The target is the protein component of bacterial ribonuclease P, the enzyme that trims the 5′ ends of precursor tRNAs. Its site spans a helix, an exposed β-sheet edge and nearby loops, with hydrophobic patches among many arginines and lysines.

Target sequence: MAGRKPLGISKEMRLRQRADFLAVQANGRKLHGRHILAIARKRTTPDLAGRLGLTVTKKVGNAVVRNRIRRMLREWLRTNGWVPTGWDMVLIAKDTAAVQLHPSDFTTDLTQILRHLS

Starting minibinder: EEEEEGLSEEDREFLAFHDREQRINKRLMPFAEENGLSPKEISIYYAIFMRANGLDPDEIEYDPEEQ

This is the structural model for those sequences.
């Protein structure tokens, strides 16, 4: 398992098109956390990097709050372990994610979710 | 038993919204695949289906670090 480049997250490690998000959401397995909902699906090409999609509904908070939530989730995954190879995962923040202050506040949710993918 | 009934009304509404959206996507994506819809066409039909079901297609925000 080679280390990541200093930048951390490449474009191949992200879901970037709505169609990709919709495909995961339509056919993925739901994994429930206290602060987030995860929907994950095996990729048809299992040797490709795992991909992350981040979504937040507008009712969770303003743009500053939503961007902070996304940064905390990305940071946690970047430092603690990314989406497993061969998987696409969409994370959807719940209202309670808005009041979390540190990436480590998502540890219980994310370790449990990722365990189900391995 | 039932150890956590911690679902608030907000949690219930959150899950219901995403269940309804998922149901729409379960219909949309096979339709798109069978008809060879382009990514642009998929976005158009997504918005149509969402609005027809009383949902705001712009409620869900993708990662804004994209340009």
């Amino acid at each position: 398992m080679a280390g990541r480049k200093p930048l951390g997250i490449s474009k191949e490690m992200r879901l970037r098109q709505r169609a990709d998000f919709l495909a995961v959401q339509a056919n993925g397995r739901k994994l429930h956390g206290r602060h987030i909902l995860a929907i994950a699906r095996k990729r048809t090409t299992p040797d490709l990097a795992g991909r992350l999609g981040l979504t937040v509904t507008k009712k969770v908070g303003n743009a500053v709050v939503r961007n902070r939530i996304r940064r905390m989730l990305r940071e946690w995954l970047r430092t603690n372990g990314w989406v497993p190879t061969g998987w696409d995962m969409v994370l959807i923040a719940k209202d309670t994610a808005a009041v979390q202050l540190h990436p480590s506040d998502f540890t219980t949710d994310l370790t449990q979710i990722l365990r189900h993918l391995s | 038993e039932e150890e956590e009934e911690g679902l608030s009304e907000e949690d219930r509404e959150f899950l219901a919204f995403h269940d309804r959206e998922q149901r729409i996507n379960k219909r949309l994506m096979p339709f798109a695949e069978e008809n060879g819809l382009s990514p642009k066409e998929i976005s158009i039909y997504y918005a149509i289906f969402m609005r027809a079901n009383g949902l705001d297609p712009d409620e869900i925000e993708y990662d804004p670090e994209e340009q």

Every structure and outcome here is computed, and none is measured. Mutations are always in the binder, and the parent is the best design so far.

## Trial 1: Q22R/N25L

Problem: Is Q22R/N25L predicted to retain less affinity than the starting design?

Solution: No, it is predicted to hold more, and becomes the parent. In the binder's first helix, R22 keeps the hydrogen bond to the target's Q25 backbone and adds one to G28's, while lying against K30 instead of hydrogen-bonding to it. Binder L25 trades asparagine's hydrogen bond to target Q25 for packing, and still covers target L22 and A26. Better backbone bonding and nonpolar contact could each help, but their effects are not separated.

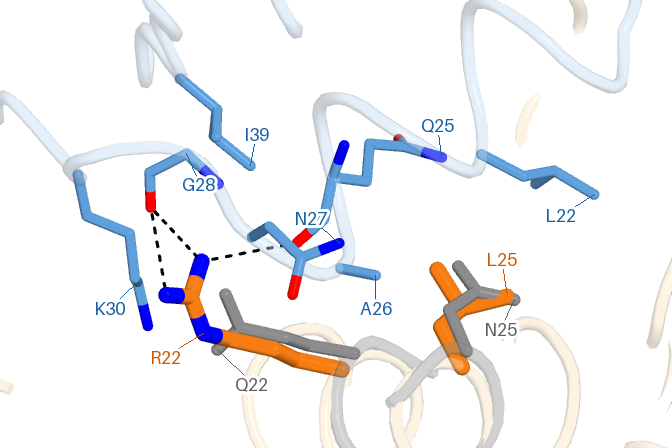
Q22R/N25L near target L22, Q25, A26, G28 and K30, with old side chains gray, new ones orange and target residues blue. In every panel, a dashed line is a polar contact in that particular model; some don't hold up in repeat predictions, and the text doesn't count them.

## Trial 2: I42Q/Y46A

Problem: Sort I42Q/Y46A by prediction: stronger binder, weaker binder or no change.

Solution: A predicted weaker binder, so the parent stays. These second-helix positions still touch target A19 and L22, respectively. However, glutamine is more polar than isoleucine and alanine much smaller than tyrosine, so either may cover this nonpolar surface less well.

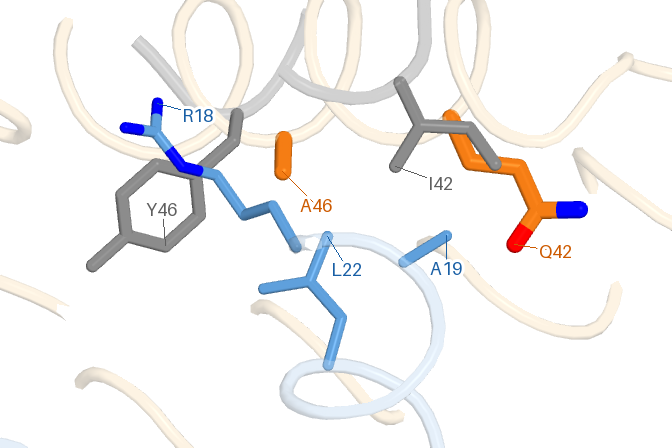
I42Q/Y46A beside target R18, A19 and L22.

## Trial 3: E10N

Problem: Is E10N predicted to bind less well than the parent?

Solution: No, about as well in the model, and it is not kept. The first-helix glutamate only grazes target D95, whereas asparagine hydrogen-bonds to it. This peripheral bond may be worth little more than the bonds to water it replaces.

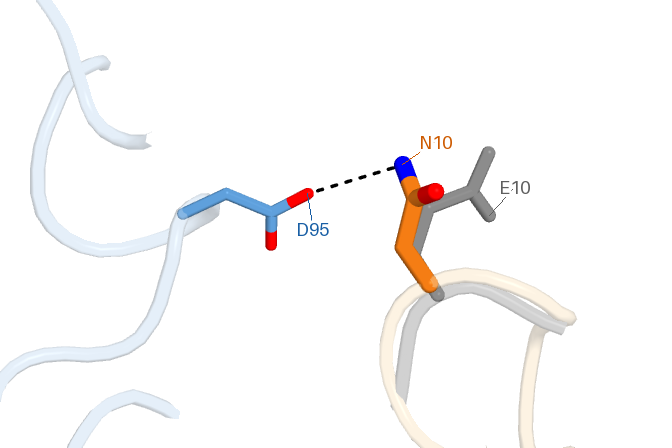
E10N beside target D95.

## Trial 4: L25V

Problem: Does L25V retain less predicted affinity than the parent?

Solution: No, it is predicted to retain about the same, and leucine stays. Valine loses touch with target Q25 but still rests on L22 and A26, suggesting that a smaller hydrophobic side chain is enough.

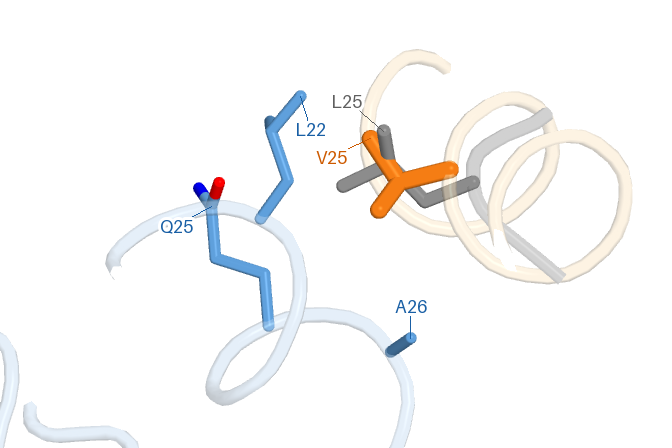
L25V against target L22, Q25 and A26.

## Trial 5: H18F

Problem: Is H18F a predicted stronger binder, a weaker one or no change?

Solution: No real predicted change, and histidine stays. From the first helix, both rings lie on target I92, and phenylalanine also reaches T57. The extra nonpolar contact brings no clear benefit.

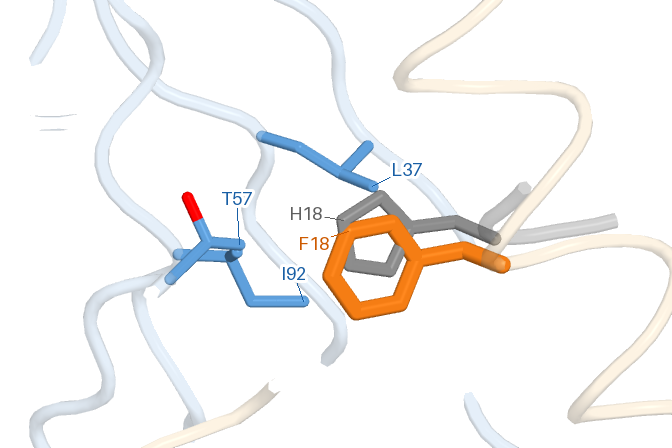
H18F near target L37, T57 and I92.

## Trial 6: M29R

Problem: Is M29R expected to bind less well than the parent?

Solution: Yes, far less well by prediction, and it is discarded. Methionine in the first helix lies over target L22 and A23. The variant cannot be placed reliably, so its contacts are unknown. Arginine plausibly suits neither this nonpolar patch nor the positively charged surroundings.

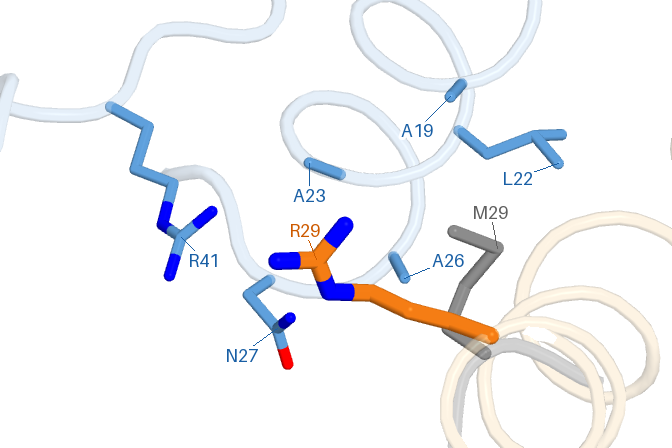
M29R near target L22, A23, A26 and R41.

## Trial 7: L25E

Problem: Is L25E predicted to retain less affinity than the parent?

Solution: Yes, the model gives it less, and leucine stays. Glutamate keeps leucine's contacts with target L22, Q25 and A26 and even hydrogen-bonds to Q25. Since valine is tolerated, the likely cost is shielding a charge from water against a largely nonpolar surface.

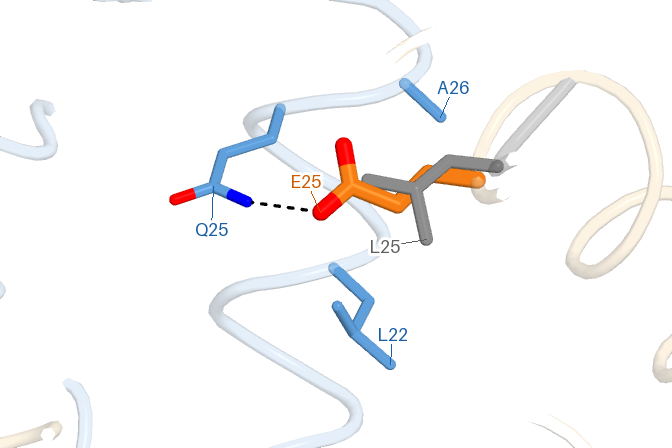
L25E against target L22, Q25 and A26.

## Trial 8: E65S

Problem: Sort E65S by prediction: stronger binder, weaker binder or no change.

Solution: Essentially no predicted change, so the parent stands. In the binder's tail, a salt bridge to target R14 becomes a hydrogen bond. A neutral polar group seems sufficient here in this parent.

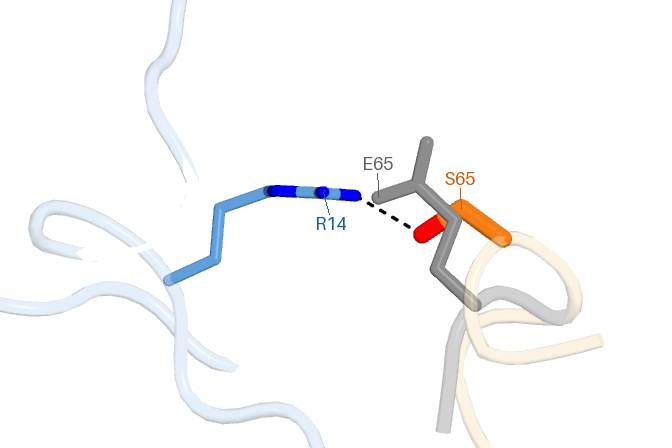
E65S beside target R14.

## Trial 9: E61S/Q67Y

Problem: Is E61S/Q67Y predicted to bind less well than the parent?

Solution: No, about as well in the model, and neither mutation is kept. Position 61, in the binder's strand, retains its backbone pairing with target V56, while hydrogen bonds replace its salt bridges to R66 and R70. The terminal Q67 has no lasting contact, and tyrosine there only brushes target R14, R16 and R74. The strand pairing may matter more than the charge.

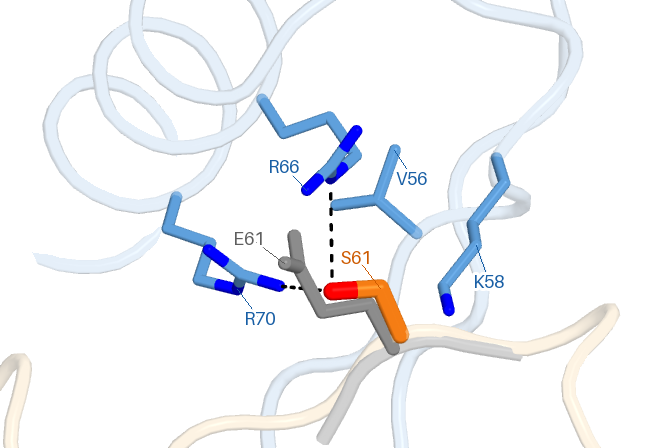
E61S near target V56, K58, R66 and R70.

## Trial 10: E2M/L28K

Problem: Does E2M/L28K retain less predicted affinity than the parent?

Solution: Yes, it is predicted to retain far less, and is discarded. Near the binder's N-terminus, E2 makes no persistent contact, while L28 in the first helix only skims target L22. The variant has no dependable modelled placement, and these sparse contacts do not explain the loss. Lysine might disturb the binder's own packing, or the more positive net charge might repel the target. Neither mutation can be singled out.

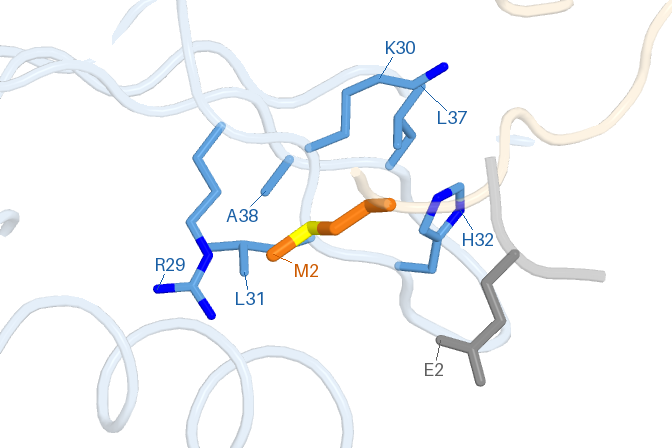
E2M, with the variant laid onto the earlier design's pose, near target K30, H32 and L37.

## Trial 11: P64S

Problem: Is P64S a predicted stronger binder, a weaker one or no change?

Solution: A much stronger binder by prediction, and the new parent. Proline in the tail sits against target R70, whereas serine contacts Q17. Binder E65 now forms backbone-to-backbone hydrogen bonding with target R16, and binder Y62 gains contact with target L22. Proline's ring restricts the backbone, so removing it probably lets the tail settle along the target's loop.

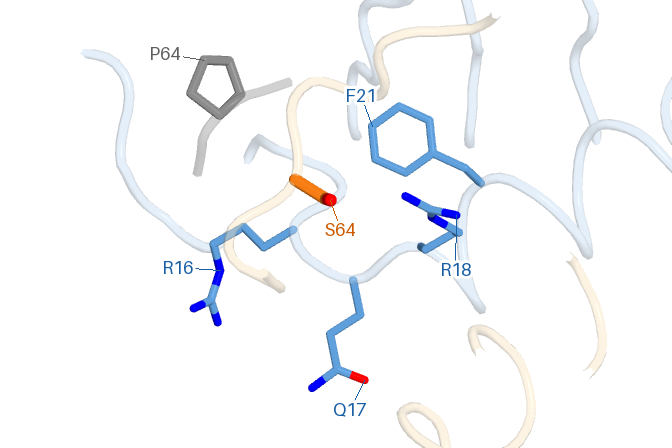
P64S, with the old binder laid onto the new pose, near target R16, Q17, R18 and F21.

## Trial 12: E21Q

Problem: Is E21Q expected to bind less well than the parent?

Solution: No, it is predicted to bind better, and becomes the parent. The first-helix glutamate hardly reaches target Q25, but glutamine hydrogen-bonds to it, and binder Y62 also comes to rest on that residue. An amide can both donate and accept hydrogen bonds, which may suit this neutral partner better than a carboxylate does.

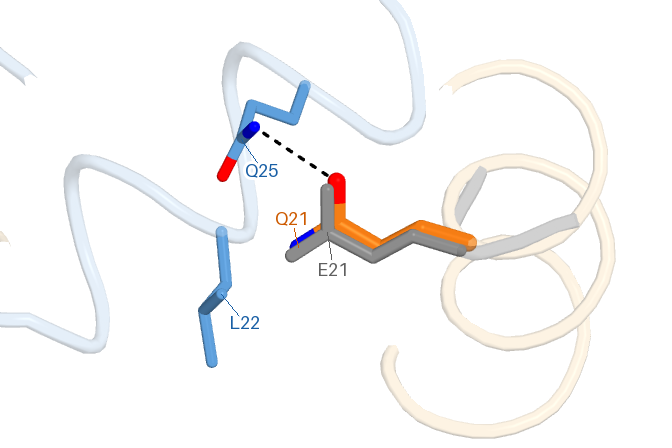
E21Q beside target L22 and Q25.

## Trial 13: D11E/E65D

Problem: Is D11E/E65D predicted to retain less affinity than the parent?

Solution: No, about the same in the model, and the parent stays. In the first helix, the longer E11 turns a marginal contact with target K94 into a salt bridge. Binder D65 preserves the salt bridges to target R14 and R16 and the backbone bonding to R16. Exposed charge pairs often add little, which may apply here.

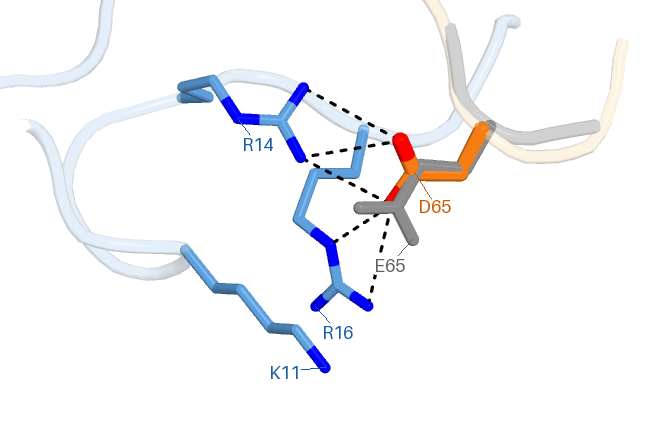
E65D near target K11, R14 and R16.

## Trial 14: E59Y/E61D

Problem: Sort E59Y/E61D by prediction: stronger binder, weaker binder or no change.

Solution: No appreciable predicted change, and neither mutation is kept. Just before the binder's strand, Y59 loses glutamate's side-chain hydrogen bonds to the backbone of target K58 and K59, but keeps the main-chain pairing with K58. Binder D61 still pairs with target V56 and forms salt bridges to R66 and R70. The preserved backbone pairing probably explains the tolerance.

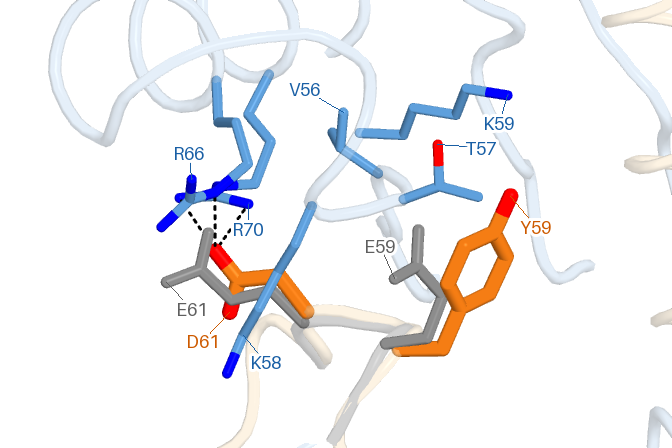
E59Y/E61D along target V56, T57, K58, K59, R66 and R70.

## Trial 15: F14L

Problem: Is F14L predicted to bind less well than the parent?

Solution: Yes, less well in the model, so phenylalanine stays. Its ring extends from the first helix onto target L37, I92, A93 and K94. Leucine keeps only K94 of these and picks up T57, apparently leaving the hydrophobic patch on the sheet underfilled.

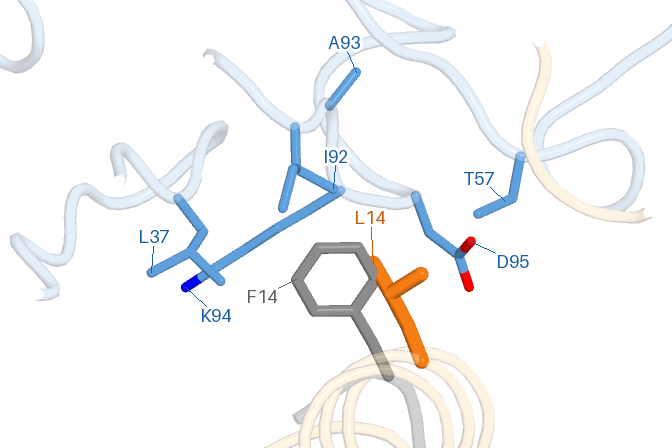
F14L near target L37, T57, I92, A93 and K94.

## Trial 16: E61D

Problem: Does E61D alone retain less predicted affinity than the parent?

Solution: No, it is predicted to retain about the same, and glutamate stays. The shorter acid maintains the backbone pairing with target V56 and the salt bridges to R66 and R70, so side-chain length seems unimportant here.

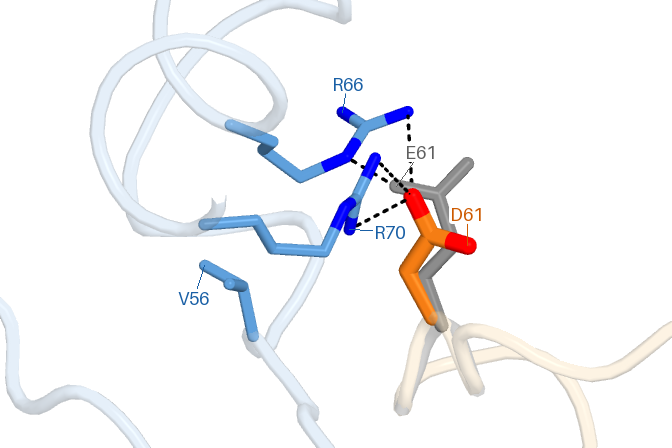
E61D near target V56, R66 and R70.

## What this target wants

The best design carries E21Q/Q22R/N25L/P64S. It is predicted to bind far better than the starting design, with a confidently modelled interface.

Final sequence: EEEEEGLSEEDREFLAFHDRQRRILKRLMPFAEENGLSPKEISIYYAIFMRANGLDPDEIEYDSEEQ

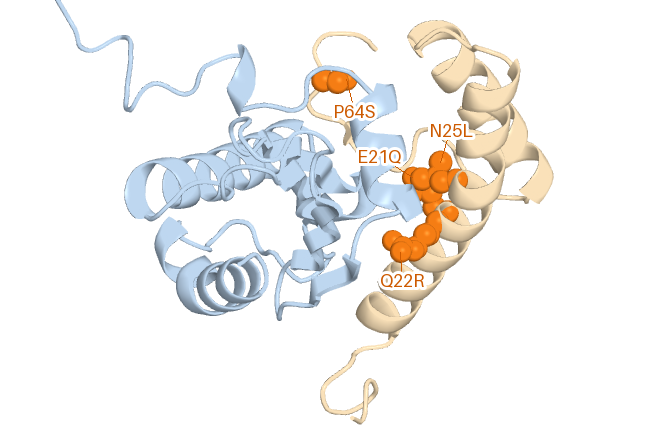
The final complex, with the target pale blue, the binder pale orange and side chains that differ from the start as orange spheres.

The predictions favor nonpolar cover for the target's hydrophobic patches. On the sheet, that means a large ring at binder position 14 over target L37 and I92. On the helix, it means leucine or valine at binder 25 and methionine at 29, against target L22, A23 and A26. Binder I42 and Y46 are best retained together. Around target Q25, the model favors a neutral amide at binder 21 and, tested only alongside N25L, an arginine at 22 that reaches the target's backbone.

The binder's strand and tail appear to rely on backbone pairing with target K58, V56, L54 and R16. Side chains at binder 59, 61 and 65 tolerate the changes tried, while serine in place of proline at 64 gives the largest predicted gain.

The predictions argue against glutamate at 25, arginine at 29, shrinking 14 to leucine, and the combinations I42Q/Y46A and E2M/L28K. Adding a peripheral hydrogen bond or salt bridge brings no clear predicted gain, even on this highly charged target.